# Recognition of an NlpC/P60 domain by a helical minibinder

The surface covered by this binder joined two parts of an NlpC/P60 domain-containing protein. One was a largely nonpolar patch formed by a short N-terminal helix and the loop after it. The other was an exposed strand near the C-terminus, flanked by charged and aromatic side chains. The binder had 71 residues. All structures and binding outcomes described here were computed, and none was measured.

Target sequence: MRPTILDFVGKTWAELPCWELVVAWYAAQGITLRPYTDYWMCGAPSDAGLAEWTPADEPREGDVLAMNLTGRAADHVGICLGGGKFLHSTEYAGVCVEQLERYRRRIMGIYRYTGGKA

Starting binder sequence: MTIEESIKELKKLAKEEDDYDIINEKAKELIKKYMESNPESRKYLEVSYLEGEGPELLDNFISILEALLNQ

Folding the sequences together gives this model.
């Protein structure tokens, strides 16, 4: 099943933090993702992360954005929607849709799920 | 106001105004009226309406309304 932003927008950060939003997006498609720390370390994939996620140059729907929102730590994630847009959960706005261009300097990498089927 | 007219007004606001504080104020006024006329939309819009800030807020509202139009 293909998720829509209407399944998620309007939820609070407390209900659905940033990685849990990505998990829910993939769960809607029948894919169970592991906890954040299994895949990601300091905004980059761990060894286990590289087994299931591959770096991408061009954003596609479903890609994970590794982000450094505050300039202090690369510990935030979002999910690409296509059309230059992405979905993420923030403490202030909850689950919301934003434009990649506004966050260009805060995006540390784009990663595409392969599930180990590279 | 129809959802199409609301989307058009939000996009017009993005083109005609340079001050993001003014953009956000006017966008929230429009979204408040939209939610009053369309109570079921609150579950998608209300958190951003109450808590949202910055230049990104208008884009979020437009994206949500476009998704509602297309459901």
């Amino acid at each position: 099943m293909r998720p829509t932003i209407l399944d998620f927008v309007g939820k609070t950060w407390a209900e659905l933090p940033c990685w849990e939003l990505v998990v829910a997006w993939y769960a809607a498609q029948g894919i169970t993702l592991r906890p954040y720390t299994d895949y990601w370390m300091c905004g980059a994939p761990s060894d286990a992360g590289l087994a299931e996620w591959t770096p991408a140059d061009e954003p596609r729907e479903g890609d994970v954005l590794a982000m450094n929102l505050t300039g202090r730590a690369a510990d935030h994630v979002g999910i690409c929607l296509g059309g230059g847009k992405f979905l993420h959960s923030t403490e202030y706005a909850g689950v919301c849709v934003e434009q990649l261009e506004r966050y260009r300097r805060r995006i540390m990498g784009i990663y595409r799920y392969t599930g180990g089927k590279a | 106001m129809t959802i199409e007219e609301s989307i058009k007004e939000l996009k017009k606001l993005a083109k005609e105004e340079d001050d993001y504080d003014i953009i956000n104020e006017k966008a929230k006024e429009l979204i408040k009226k939209y939610m009053e006329s369309n109570p079921e939309s609150r579950k998608y819009l209300e958190v951003s309406y109450l808590e949202g800030e910055g230049p990104e807020l208008l884009d979020n509202f437009i994206s949500i309304l476009e998704a509602l139009l297309n459901q």

In the starting model, the binder's fourth helix spanned both parts. Its Ile64, Ala67 and Leu68, joined by Tyr44 from the third helix and the terminal Gln71, covered the target's Ile5, Leu6 and Val9. Binder residues Glu56, Asp59, Asn60 and Ser63 lay along the target's Cys96 to Gln99 and the adjoining Arg102 and Tyr103, while Ser63 and Glu66 reached the target's Lys85.

Each variant was compared with its parent, the best design up to that point. Every change named is in the binder.

## 1. Ala67Ser

Binding-wise, the Ala67Ser variant was predicted to be severely impaired. In the parent, the methyl group of Ala67 rested against the target's Ile5 and Leu6, whereas the variant could not be placed on the target with confidence. Serine is only slightly larger, but its hydroxyl would probably have lost contact with water without finding a hydrogen-bonding partner.

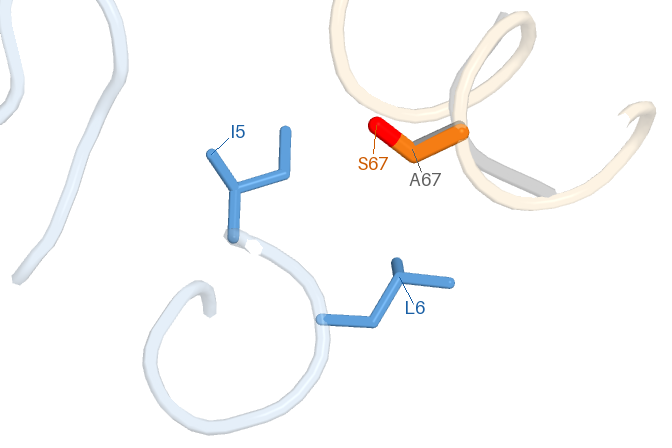
Ala67Ser overlaid on the parent's pose, with the old side chain in gray, the new one in orange and the target's Ile5 and Leu6 in blue. These views use one predicted model apiece and draw its polar contacts as dashes; the description keeps to bonds found in a majority of the models.

## 2. Leu58Ile

The Leu58Ile variant was expected to bind much less tightly than the parent. Leu58, in the fourth helix, had no persistent contact with the target, yet the variant had no reliable binding mode. The contacts did not explain this. Isoleucine branches closer to the backbone and may have disturbed the helix or the binder's core.

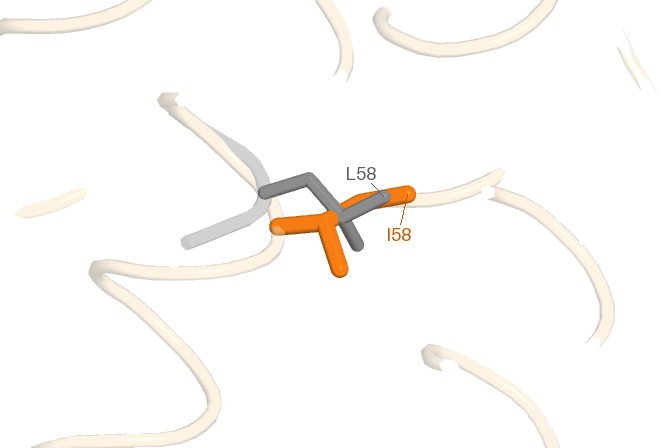
Leu58Ile overlaid on the parent's pose, with no target residue near enough to be drawn.

## 3. Leu68Asn

With Leu68Asn, the binder likely ranked far below the parent in predicted binding. Leu68 had lain against the target's Leu6, and the variant's position on the target was uncertain. An amide of similar size was presumably a poor substitute where two hydrocarbon side chains had shielded each other from water.

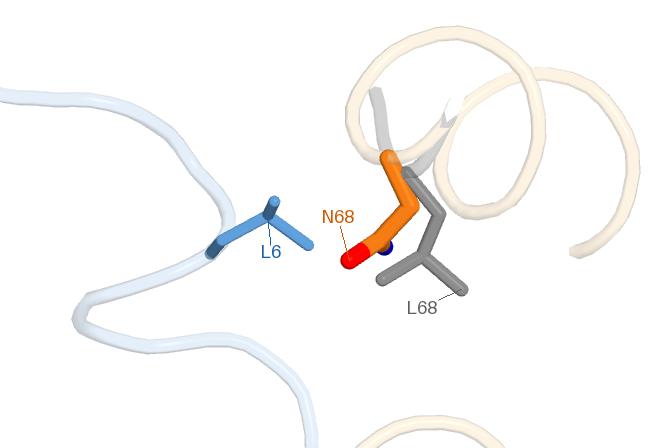
Leu68Asn overlaid on the parent's pose beside the target's Leu6.

## 4. Tyr44Gln/Glu51Gln

For Tyr44Gln/Glu51Gln, computed affinity was far lower than the parent's. Both positions lay in the third helix, where Tyr44 had covered the target's Leu6 and Val9 and Glu51 had only grazed its Tyr92. No dependable complex emerged. Loss of the aromatic ring was the more plausible cause, although the two changes were not separated.

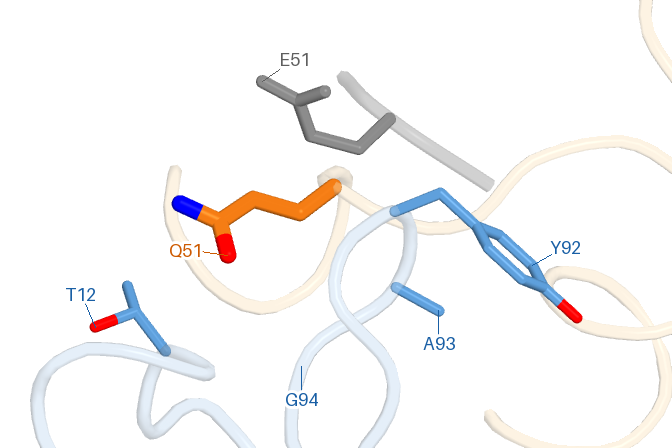
Glu51Gln with the target's Thr12, Tyr92, Ala93 and Gly94.

## 5. Tyr20Arg/Ala67Ile

In binding terms, Tyr20Arg/Ala67Ile was predicted to be impaired. Tyr20, in the second helix, had brushed the target's Arg102, and its replacement made no lasting contact. Ile67 still met the target's Ile5 and Leu6. The bulkier side chain may have fitted less well than alanine, but the arginine, introduced near a like charge, could also have been responsible.

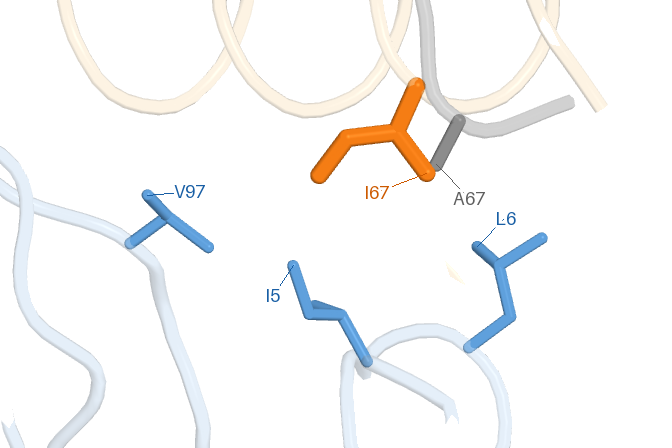
Ala67Ile with the target's Ile5, Leu6 and Val97.

## 6. Glu56Gln/Ser63Ala

The Glu56Gln/Ser63Ala variant was expected to bind more tightly than the parent. Glu56 had touched the target's Glu98, Arg102 and Tyr103, and Gln56 remained against Glu98. Ala63 gave up the serine's hydrogen bond to the target's Lys85 but stayed against Val97. The binder's Asn60 also gained a backbone-to-backbone hydrogen bond with Val97.

Glutamine may have relieved repulsion from the acidic Glu98, while alanine favors helices and suits a nonpolar neighbor. Neither change could be credited alone. Both were carried forward in the new parent.

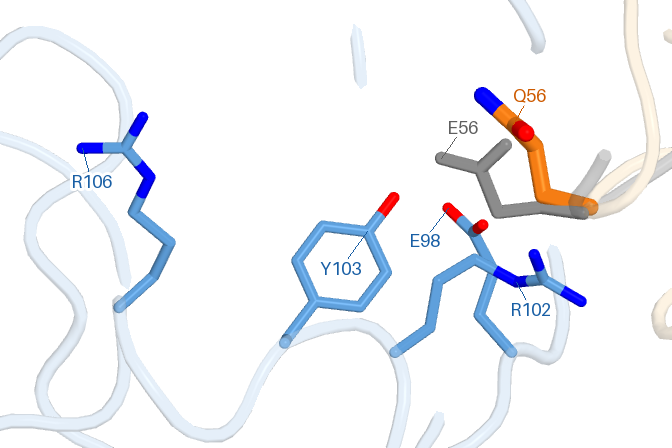
Glu56Gln with the target's Glu98, Arg102, Tyr103 and Arg106.

## 7. Lys43Leu/Glu51His

With Lys43Leu/Glu51His, the binder likely fell far below the parent in predicted binding. Lys43, in the third helix, had skimmed the target's Val9 and Gly10, as Glu51 had its Tyr92. The variant's binding mode was unresolved, and such marginal contacts did not account for so large an effect.

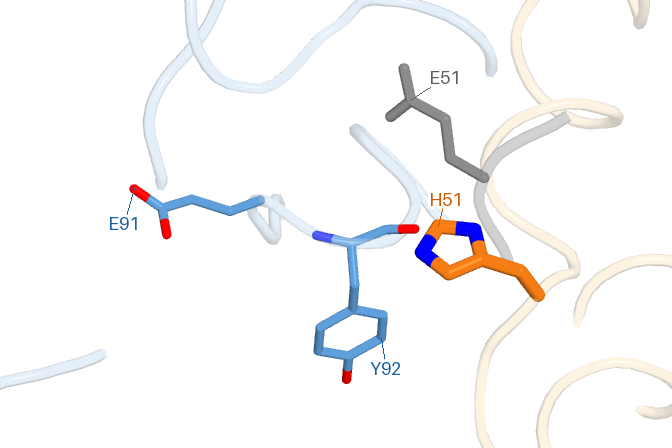
Glu51His overlaid on the parent's pose near the target's Glu91 and Tyr92.

## 8. Glu51Met

For Glu51Met, computed affinity was higher than the parent's. Glutamate had grazed the target's Tyr92, and methionine lightly touched both Glu91 and Tyr92. These faint contacts explained little by themselves, but a flexible nonpolar chain may have suited the tyrosine ring while removing a negative charge near Glu91. Glutamine and histidine had also removed that charge, though each in company with another change, so their effects remained unknown. Met51 joined Gln56 and Ala63 in the new parent.

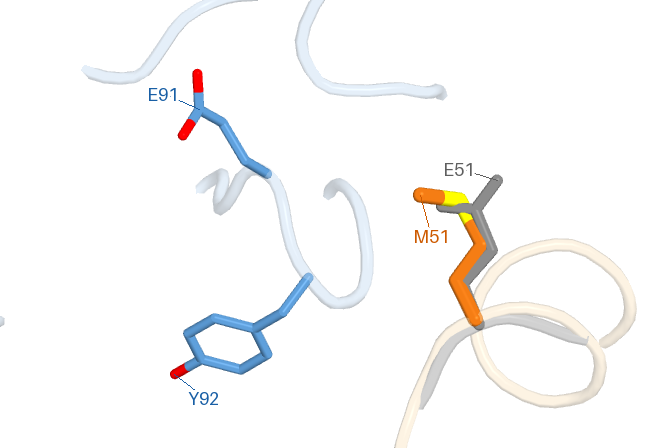
Glu51Met with the target's Glu91 and Tyr92.

## 9. Pro55Glu/Leu68Ile

Binding by the Pro55Glu/Leu68Ile variant was predicted to be impaired. Pro55, at the start of the fourth helix, had only brushed the target's Arg102, whereas Glu55 formed a salt bridge with it. Ile68 retained the contact with the target's Leu6. The new ion pair may have been outweighed by losing a proline that shaped the helix's first turn, or by a poorer fit of isoleucine.

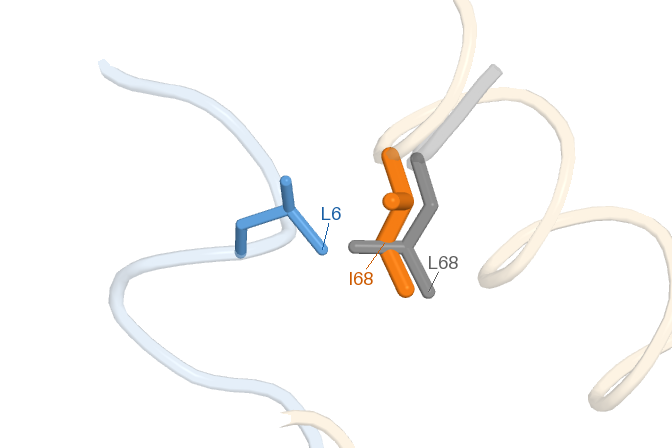
Leu68Ile with the target's Leu6.

## 10. Lys43His/Ile64Met

The Lys43His/Ile64Met variant was expected to bind far less tightly than the parent. Ile64 had sat against the target's Val9, with Lys43 at the fringe of the same patch, and no trustworthy pose was found after the changes. Methionine may have lacked the compact shape needed there. However, both variants that replaced Lys43 fared badly, so that position could have mattered too.

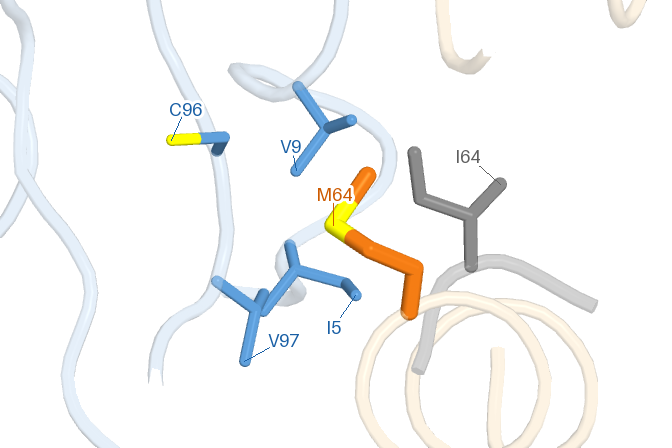
Ile64Met with the target's Ile5, Val9, Cys96 and Val97.

## 11. Gln56Leu/Asp59Leu

With Gln56Leu/Asp59Leu, the binder likely ranked well below the parent, a large predicted loss. Gln56 had lain against the target's Glu98 and Arg102 in this parent, and Leu56 kept only Arg102. Asp59 had touched the target's Gln99 and formed a salt bridge with Arg102, whereas Leu59 met Glu98 and Gln99 without that bridge. The backbone-to-backbone bond from the binder's Asn60 to Val97 also disappeared. The leucines probably covered polar groups without compensating them.

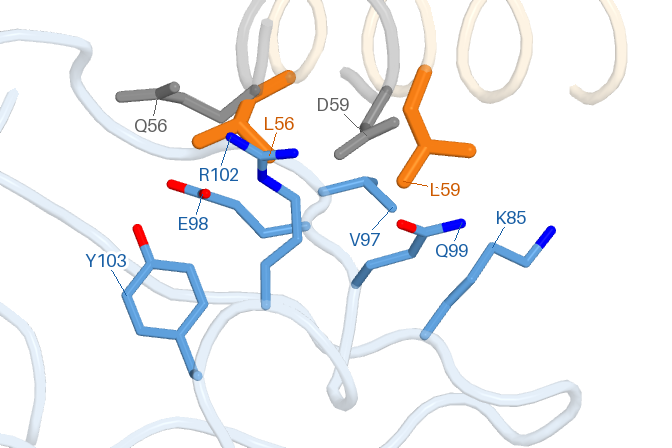
Gln56Leu/Asp59Leu with the target's Lys85, Val97, Glu98, Gln99, Arg102 and Tyr103.

## 12. Tyr44Trp/Asn60Phe

For Tyr44Trp/Asn60Phe, computed affinity was much lower than the parent's, and the complex could not be modelled confidently. Asn60 had rested on the target's Cys96 and hydrogen-bonded to the backbone of Val97, which a phenyl side chain cannot do. Tryptophan kept position 44 aromatic but may have crowded the target's Leu6 and Val9. Either change could have dislodged the binder.

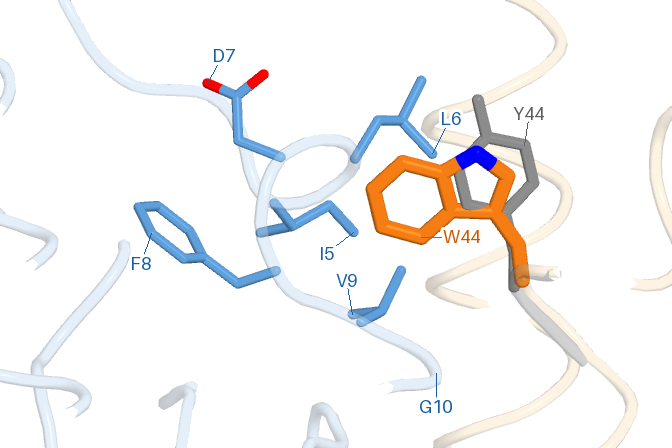
Tyr44Trp overlaid on the parent's pose beside target residues Ile5 to Gly10.

## 13. Lys43Tyr/Ala63Trp

As a binder, the Lys43Tyr/Ala63Trp variant was predicted to be greatly impaired. Ala63 had fitted against the target's Val97, and the variant had no well-defined placement. An indole ring at a site previously held by serine or alanine may have forced the helix away from the strand, although Lys43 was again replaced, clouding the attribution.

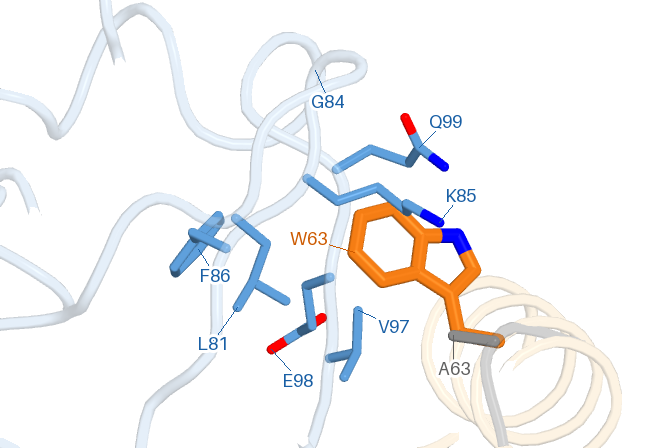
Ala63Trp overlaid on the parent's pose near the target's Lys85, Phe86, Val97, Glu98 and Gln99.

## 14. Asp59Phe

The Asp59Phe variant was expected to bind less tightly than the parent. The ring spread over the target's Lys85, Val97, Glu98 and Gln99, but the salt bridge to Arg102 was lost, as was the backbone-to-backbone bond between the binder's Asn60 and Val97. This single change, consistent with the earlier leucine variant, suggested that charge pairing was worth more here than broader nonpolar contact.

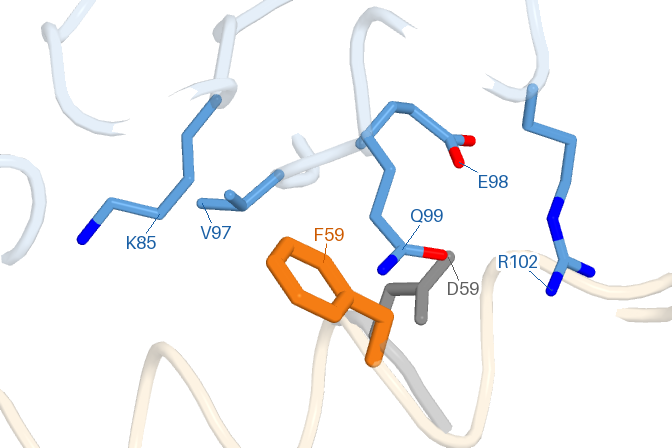
Asp59Phe with the target's Lys85, Val97, Glu98, Gln99 and Arg102.

## 15. Ser48Ile/Gln56Met

With Ser48Ile/Gln56Met, the binder likely ranked alongside the parent in predicted binding. Ser48, in the third helix, had grazed the target's Ala93, and Ile48 added a light touch on Val95. Met56 left the target's Glu98 and Arg102 for Cys96. The binder's Asp59 gained a hydrogen bond to Gln99, while its Asn60 leaned on Val97 but lost their backbone-to-backbone bond. Gains and losses apparently balanced, and the parent was retained.

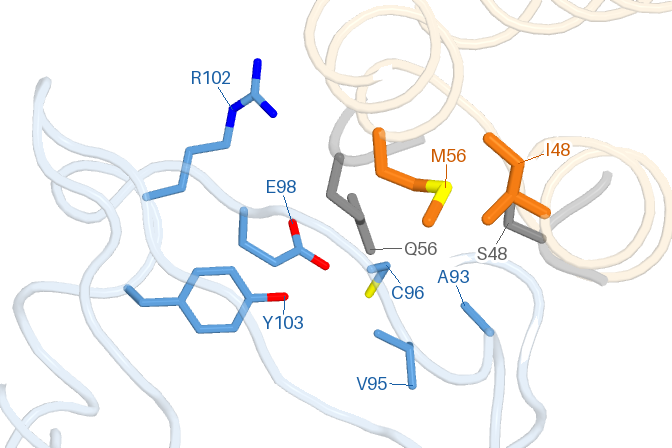
Ser48Ile/Gln56Met with the target's Ala93, Val95, Cys96, Glu98, Arg102 and Tyr103.

## 16. Tyr44Arg/Gln56Asn

For Tyr44Arg/Gln56Asn, computed affinity was far lower than the parent's. Arg44 still lay against the target's Leu6 and Val9 and added a hydrogen bond to the Leu6 backbone. Asn56 hydrogen-bonded to the target's Glu98, Arg102 and Tyr103. However, the binder's Val47 shifted from the target's Gly10 and Thr12 to Ala93, and Asn60 lost its backbone-to-backbone bond with Val97. The new bonds seemingly could not offset a displaced third helix and a charge on the nonpolar patch.

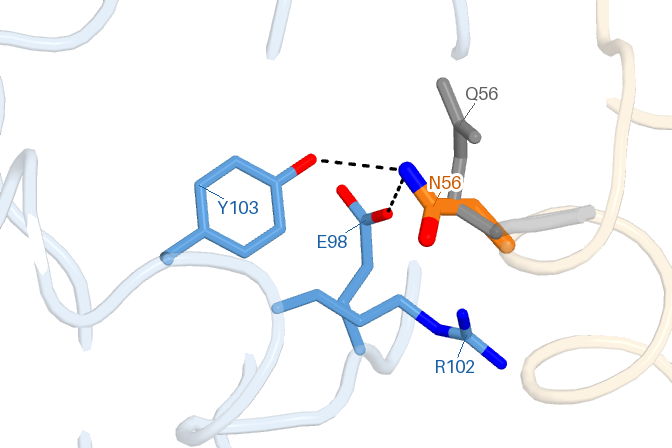
Gln56Asn with the target's Glu98, Arg102 and Tyr103.

## The final design

The best design was variant 8, carrying Glu51Met/Glu56Gln/Ser63Ala. Its predicted binding was far better than that of the starting design, and its interface was modelled with confidence.

Final binder sequence: MTIEESIKELKKLAKEEDDYDIINEKAKELIKKYMESNPESRKYLEVSYLMGEGPQLLDNFIAILEALLNQ

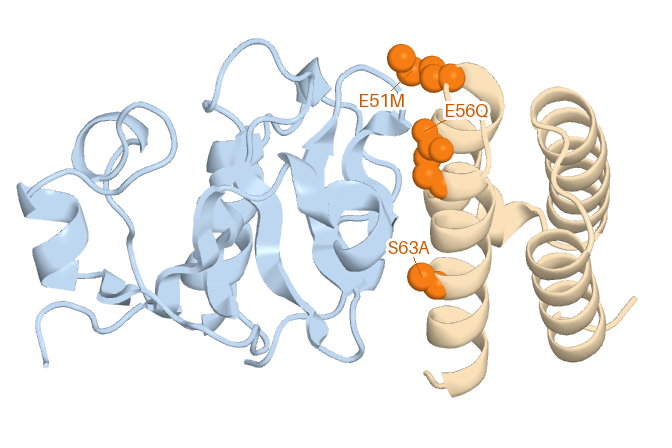
The final complex, with the target in pale blue, the binder in pale orange and the side chains that differ from the start as orange spheres.

## What the target wanted

Over the target's Ile5, Leu6 and Val9, the predictions favored closely fitting, largely nonpolar side chains: the binder's Tyr44, Ile64, Ala67 and Leu68. Polar replacements at 67 and 68 were each very costly alone, and no variant with a different size or shape at these positions matched its parent. Beside this patch, the binder's Val47 covered the target's Gly10 and Thr12, and Gly52 made a backbone hydrogen bond to Tyr92.

Along the strand, the predictions favored Asn60 for bonding to the target's Val97 backbone, an acidic Asp59 for its Arg102, and a small Ala63 against Val97. At position 56 they favored neutral glutamine beside the target's Glu98, with methionine tolerated in one combination. Near the target's Glu91 and Tyr92, they favored methionine at 51, the only gain traced to a single change.

The predictions argued against polar groups on the nonpolar patch, nonpolar replacements for Asp59 and, less certainly because the changes came in pairs, large rings at 60 or 63 and replacement of Lys43. They also favored leaving Leu58 intact despite its lack of steady target contact. Extra hydrogen bonds, salt bridges or contact area did not by themselves ensure tighter predicted binding.